# Mutating a minibinder against a PIN domain-containing protein

The binder covered a mostly helical surface of a PIN domain-containing protein from the DPANN group, where aromatic and aliphatic side chains lie among glutamates, lysines and serines.

Target sequence: MTSYYVDTCIYLNLWKKEVDESGNKLWESAKNFFEKAENEEAIIYYSGFLLKELIFLLTTEEYLQKKELFDSSLNFKKTILSKEEYELAKSISKANKQLSFYDVIHILLAKKTNSILVTRDRILIQLSKDYSVEARKPEDL

Starting binder, 90 residues: LPSYFPELREAGAFLRKANAETKDPKDLELVQAAMKTVSRYLMGLASVEEMKEDLSEVRERAAASSSPVAQELAESLQPFIDALAKYLSQ

Computed backbone of the complex, before any changes:
Amino acid sequence: MTSYYVDTCIYLNLWKKEVDESGNKLWESAKNFFEKAENEEAIIYYSGFLLKELIFLLTTEEYLQKKELFDSSLNFKKTILSKEEYELAKSISKANKQLSFYDVIHILLAKKTNSILVTRDRILIQLSKDYSVEARKPEDL
Amino acid sequence: LPSYFPELREAGAFLRKANAETKDPKDLELVQAAMKTVSRYLMGLASVEEMKEDLSEVRERAAASSSPVAQELAESLQPFIDALAKYLSQ
Repeated sequence: MTSYYVDTCIYLNLWKKEVDESGNKLWESAKNFFEKAENEEAIIYYSGFLLKELIFLLTTEEYLQKKELFDSSLNFKKTILSKEEYELAKSISKANKQLSFYDVIHILLAKKTNSILVTRDRILIQLSKDYSVEARKPEDL
Repeated sequence: LPSYFPELREAGAFLRKANAETKDPKDLELVQAAMKTVSRYLMGLASVEEMKEDLSEVRERAAASSSPVAQELAESLQPFIDALAKYLSQ
């Protein structure tokens, strides 16, 4: 059974109907991925850190509605960062300036849950390999 | 983004409680069918019209069951279905 940890930007691709400057429909790629995950009955992990990112990126009303998704879905499962993992993330982020603290947290939680990290950030995809985490764009799944 | 429906929050609360407490597999299947329908809408995979159609089907199946859980499910879904119908008529 496959499980995923989905980066915040992929949710926004779908929810905000995003299209890039070249005209690629990012929302369509995200939609196809979420439908695939649903058809596989895959588990999609999320975290309090992902919810915190959403609070900053959505209006309060939007966030409350999407929070209902995470609270009520059969396919979404919350994963929690341990204190040890938190300290490790701080250390990694200091040592590797290309990764933000939140990016490192996402990598560690994808590793903890043995999940594919779903993102379109090229640097994150490349550097996830150093932590034995497979990271893929939604269209590559 | 899809339209906000305050009735969705109340339906969600009922569904979460029912999913945690329901033991009968037939009743649980109905509860989970409703949860899946709402989740598809919240995720952006289904339209308001698709959600109304699918929730109405679950409600009809629930109302046809003699189970008290199924009857309560049918009653709990009805206000949300009514709100969806009202939205679609405008």

Nothing was tested at the bench: all structures and binding effects were predicted by a model. Each variant was made from the best binder so far, the reference, and compared with it.

## M35L and L45F

The predicted outcome of M35L with L45F was a loss of binding. Binder position 35, in helix 2, still packed on target S72 and L74, and loop position 45 on target K31, F34 and E35. The bulkier phenylalanine found no new partner, while binder M43 lost its backbone hydrogen bond to target W15.

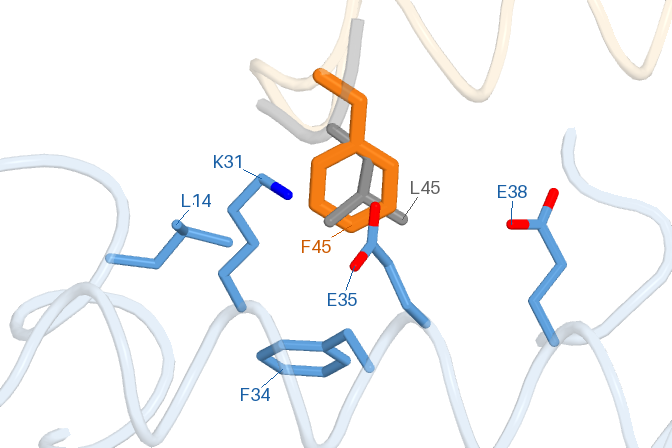
L45F beside target K31, F34 and E35, with the old side chain gray, the new one orange and target residues blue. Each close-up shows one of several predicted models, with close polar atoms joined by dashes; some don't hold up in repeat predictions, and the text doesn't count them.

## L42M and L45Q

L42M with L45Q was predicted to make the binder far less potent. The model could not place it confidently. Binder L42, in helix 2, had rested against target Q65, E68 and L69; polar glutamine at 45 may have suited target F34 poorly.

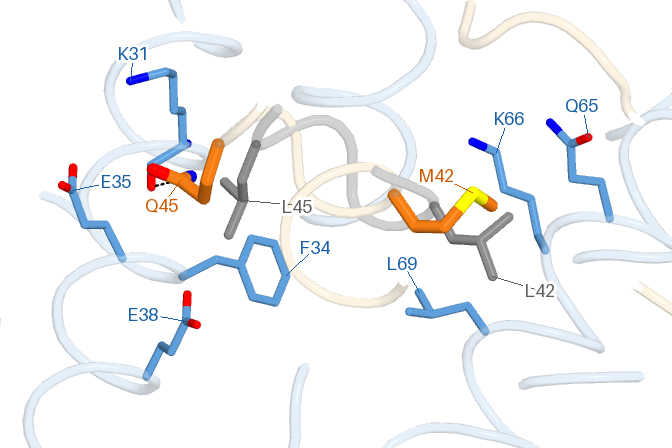
L42M and L45Q with target K31, F34, Q65 and L69.

## Y41F and L45F

Carrying Y41F and L45F, the binder was expected to attach less firmly. Position 41, in helix 2, only grazed target Q65 with or without its hydroxyl. Binder F45 kept leucine's partners and F5 gained a backbone hydrogen bond to target Q65, but M43 left target Y11 and W15. Both L45F variants thus disturbed binder M43, suggesting crowding by the ring.

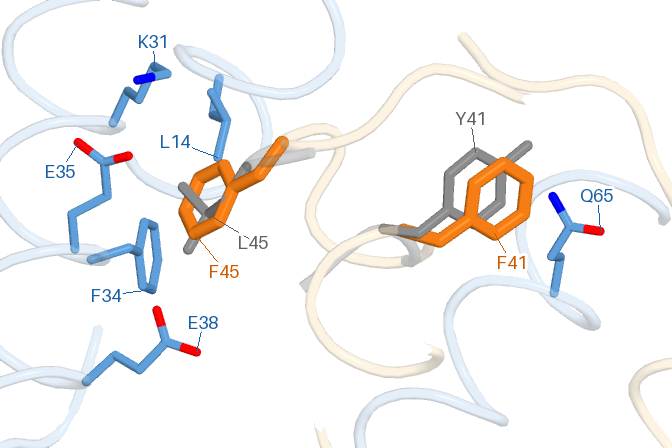
Y41F and L45F with target K31, F34 and Q65.

## R16Y and M43Q

In silico, the R16Y/M43Q variant's affinity declined sharply. Binder R16, in helix 1, had formed a salt bridge with target E68 and a hydrogen bond with target S72; uncharged tyrosine made neither. Glutamine at 43, in helix 2, kept the backbone bond to target W15 but lost packing on target Y11, W15 and F34.

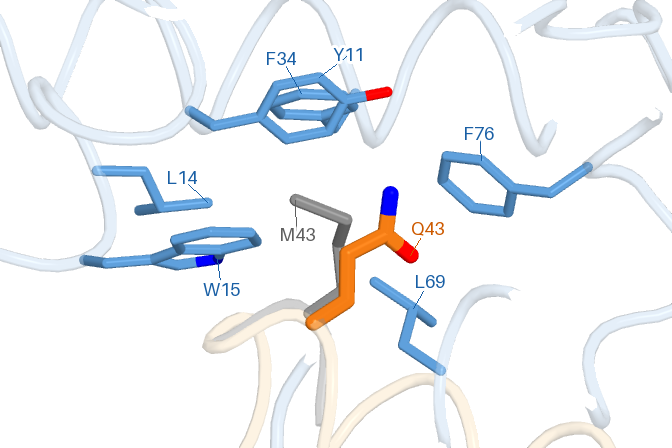
M43Q among target Y11, W15, F34, L69 and F76.

## A13E and N19Q

With A13E and N19Q, the binder was predicted to bind much as before. In helix 1, position 13 still only brushed target E68, while the longer Q19 settled against target L74 without evident benefit.

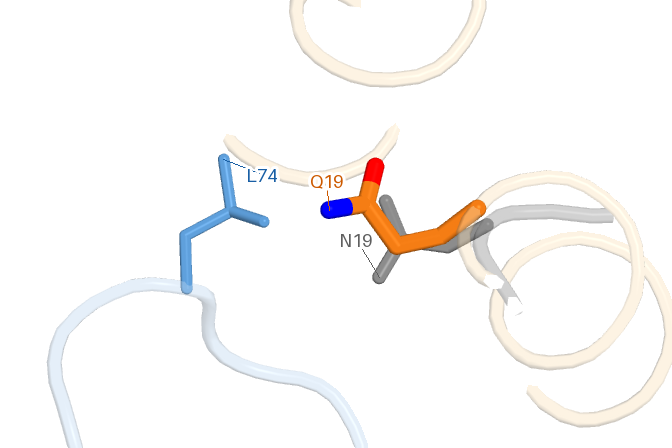
N19Q beside target L74.

## L8I and G12K

L8I with G12K, both in helix 1, compromised predicted affinity. Lysine reached target E68 and S72, which glycine had scarcely touched, but branched I8 lost leucine's contact with target E68. Binder K12 also hydrogen-bonded to target S72 while R16 ceased to, so the two may have competed.

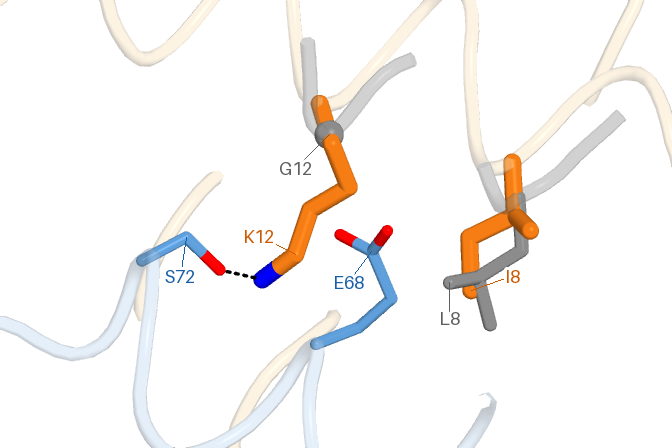
L8I and G12K near target E68 and S72.

## A13I and S39H

The computed outcome of A13I with S39H was essentially no change. Binder I13 made no lasting contact. Histidine at 39, in helix 2, packed on target L69, S73 and F76 and hydrogen-bonded to S73, far outreaching serine. However, binder M43 lost target F76, perhaps offsetting the gain.

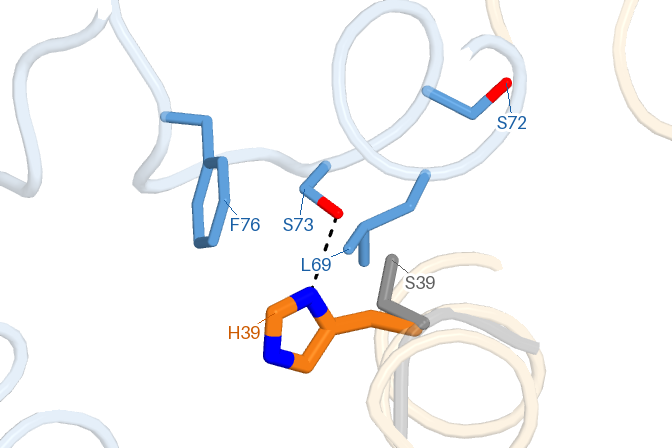
S39H with target L69, S72, S73 and F76.

## R9S and G12L

R9S with G12L was predicted to make the binder more potent, and this variant became the reference. In helix 1, R9 had held no stable contact, and serine just reached target E68. Leucine packed on that glutamate, plausibly filling space glycine had left empty, although binder L8 lost its packing there.

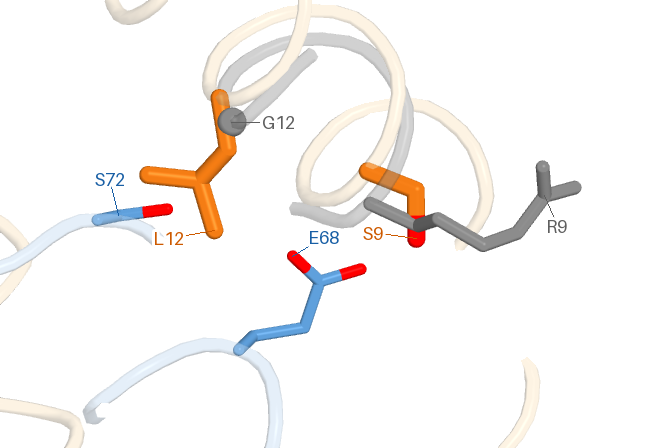
R9S and G12L near target E68 and S72.

## S39T and M43N

Carrying S39T and M43N, the binder was expected to attach more firmly, so both were carried forward. Threonine's extra methyl group may explain why packing extended from target S73 to S72. Asparagine gave up methionine's aromatic packing but kept the backbone bond to target W15 and added another hydrogen bond to it. Binder S9 now hydrogen-bonded to target E68, while R16 lost its salt bridge. Neither mutation could be credited alone.

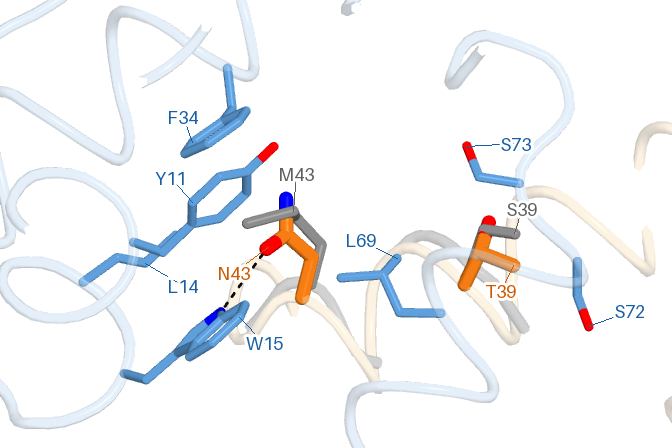
S39T and M43N with target W15, L69, S72 and S73.

## T22S and E60R

In silico, the T22S/E60R variant's affinity was on par with the reference. Binder positions 22, in a loop, and 60, in helix 3, stayed clear of the target, which probably explains why even a charge reversal was tolerated.

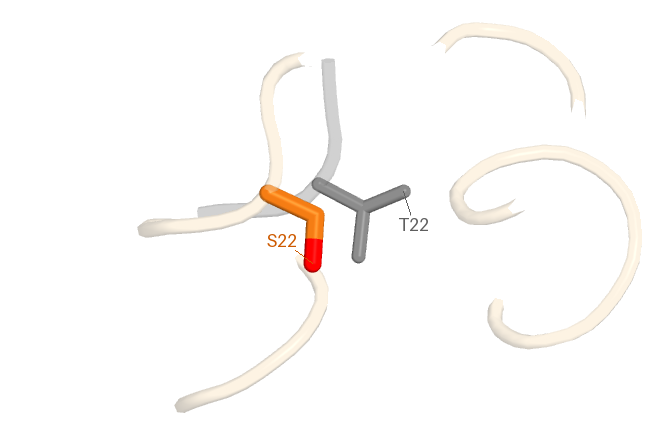
T22S, with no target residue close enough to draw.

## K23R and T37A

With K23R and T37A, modelled binding stayed about the same. Neither loop position 23 nor position 37, in helix 2, engaged the target before or after.

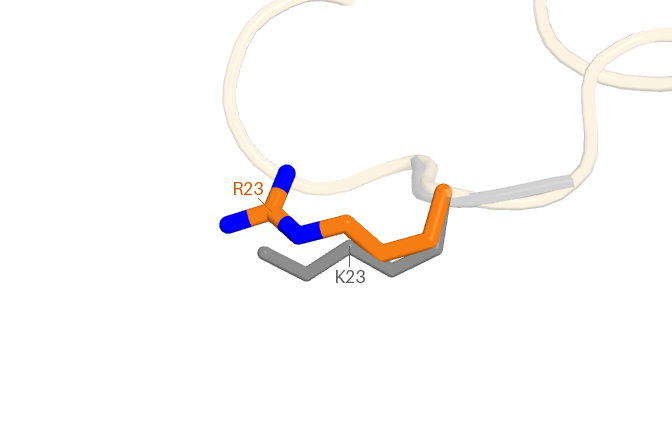
K23R, with no target residue nearby.

## L8P and L42M

L8P with L42M compromised predicted affinity. Methionine kept leucine's contacts and added target Q65, but binder S9 lost its hydrogen bond to target E68, and N43 its backbone bond to target W15. Proline, lacking an amide hydrogen, may have distorted helix 1.

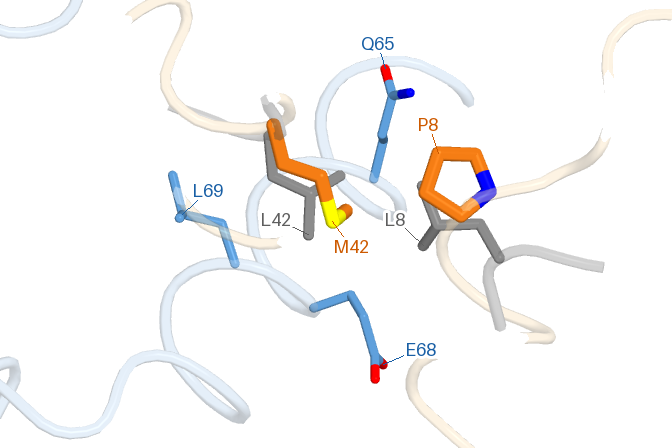
L8P and L42M near target Q65, E68 and L69.

## R40V and L45Y

The predicted outcome of R40V with L45Y was a large loss. Valine, in helix 2, could not replace arginine's salt bridges to target E35 and E38. Tyrosine added packing on target L14 and E35 and a hydrogen bond to E38, and binder K36 formed a salt bridge with target E38, but these evidently fell short.

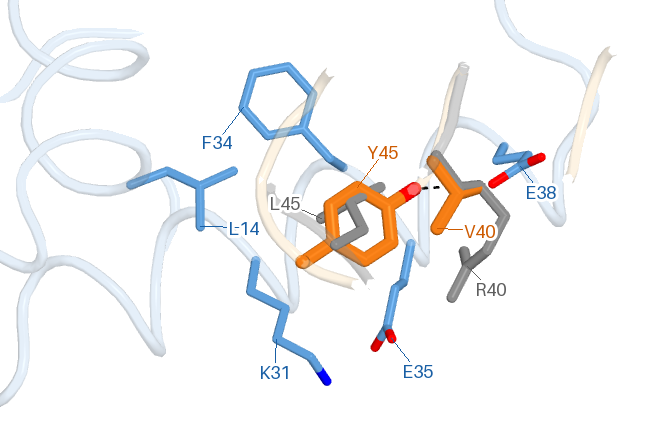
R40V and L45Y with target L14, F34, E35 and E38.

## Y4P and L12E

Y4P with L12E was predicted to make the binder far less potent. No reliable bound arrangement emerged. Loop residue Y4 had held no persistent contact, whereas binder L12 had packed on target E68 and S72, so a glutamate there may have been repelled by E68.

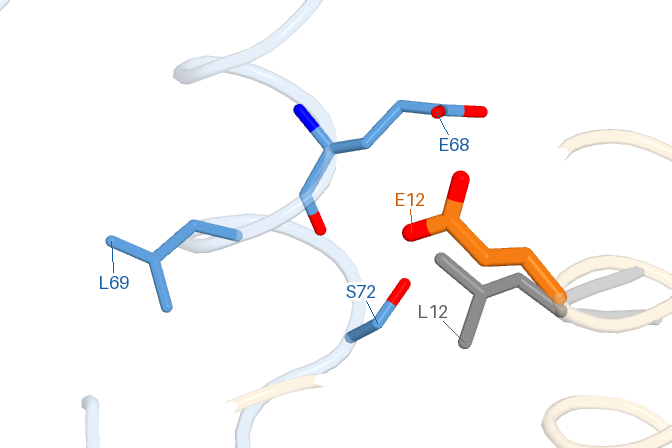
L12E laid onto the earlier design's pose, beside target E68, L69 and S72.

## P6R and V38T

Carrying P6R and V38T, the binder was expected to attach more firmly, making this the new reference. Neither position, in helices 1 and 2 respectively, contacted the target, so direct contacts did not explain the gain. Binder L1 did gain packing on target E61 and Q65 and a backbone hydrogen bond to E61; removing proline may have let the N-terminus resettle.

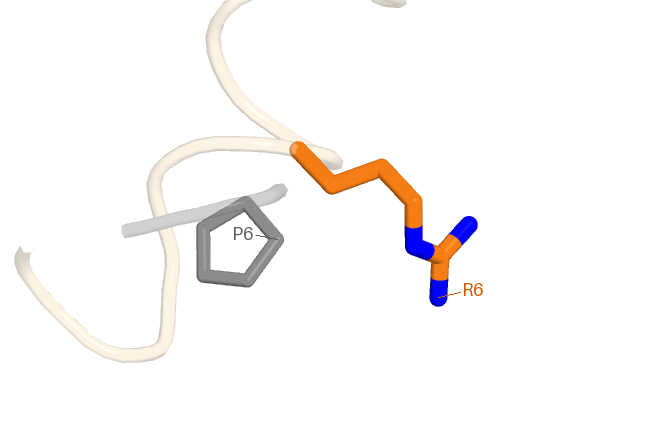
P6R, with no target residue within drawing range.

## R16T and L42M

In silico, the R16T/L42M variant's affinity fell steeply. Binder R16 had regained its salt bridge to target E68 in the reference, and short, neutral threonine lost both that and the hydrogen bond to target S72. Methionine traded target Q65 for S72, and binder S9 lost its bond to target E68.

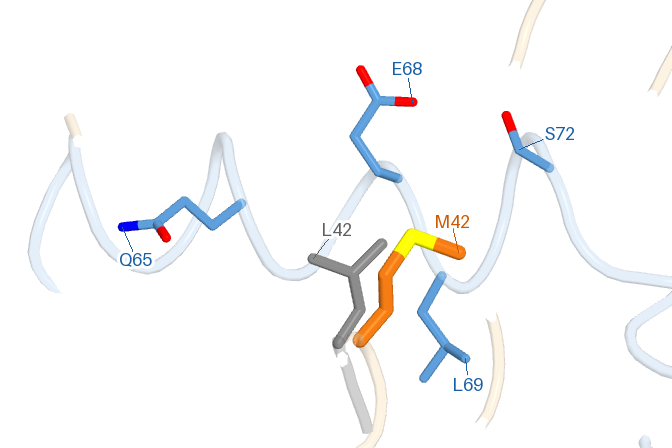
L42M with target Q65, E68, L69 and S72.

## The resulting binder

The best design combined P6R, R9S, G12L, V38T, S39T and M43N. Its predicted binding was far better than the starting binder's, with a confidently modelled interface.

Final sequence: LPSYFRELSEALAFLRKANAETKDPKDLELVQAAMKTTTRYLNGLASVEEMKEDLSEVRERAAASSSPVAQELAESLQPFIDALAKYLSQ

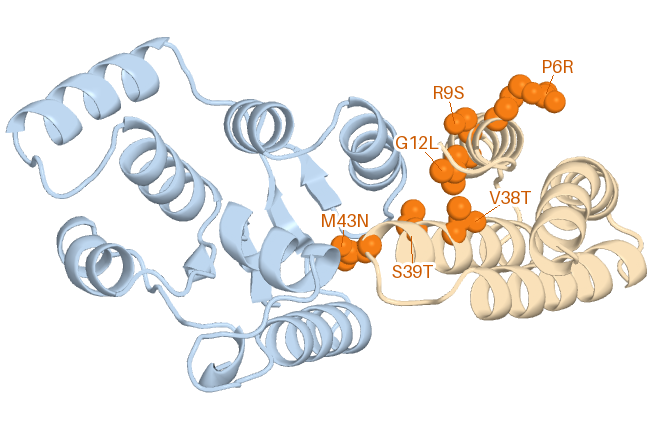
The final complex, with the target pale blue, the binder pale orange and side chains that differ from the start as orange spheres.

## What this target wants

The predictions favor surrounding target E68 and S72 with binder side chains: a small hydrogen-bonding serine at 9, a nonpolar leucine at 12 and a long, positive arginine at 16. Binder L1 and F5 extend the interface over target L64 and Q65.

Further along, they favor binder T39 against target S72 and S73, R40 bridging target E35 and E38, L42 on target L69, N43 hydrogen-bonding to target W15, and L45 on target K31 and F34.

They disfavor losing either interface arginine, a charge at binder position 12, isoleucine or proline at 8, methionine at 42, and aromatics or glutamine at 45. Because mutations came in pairs, each preference remains an inference.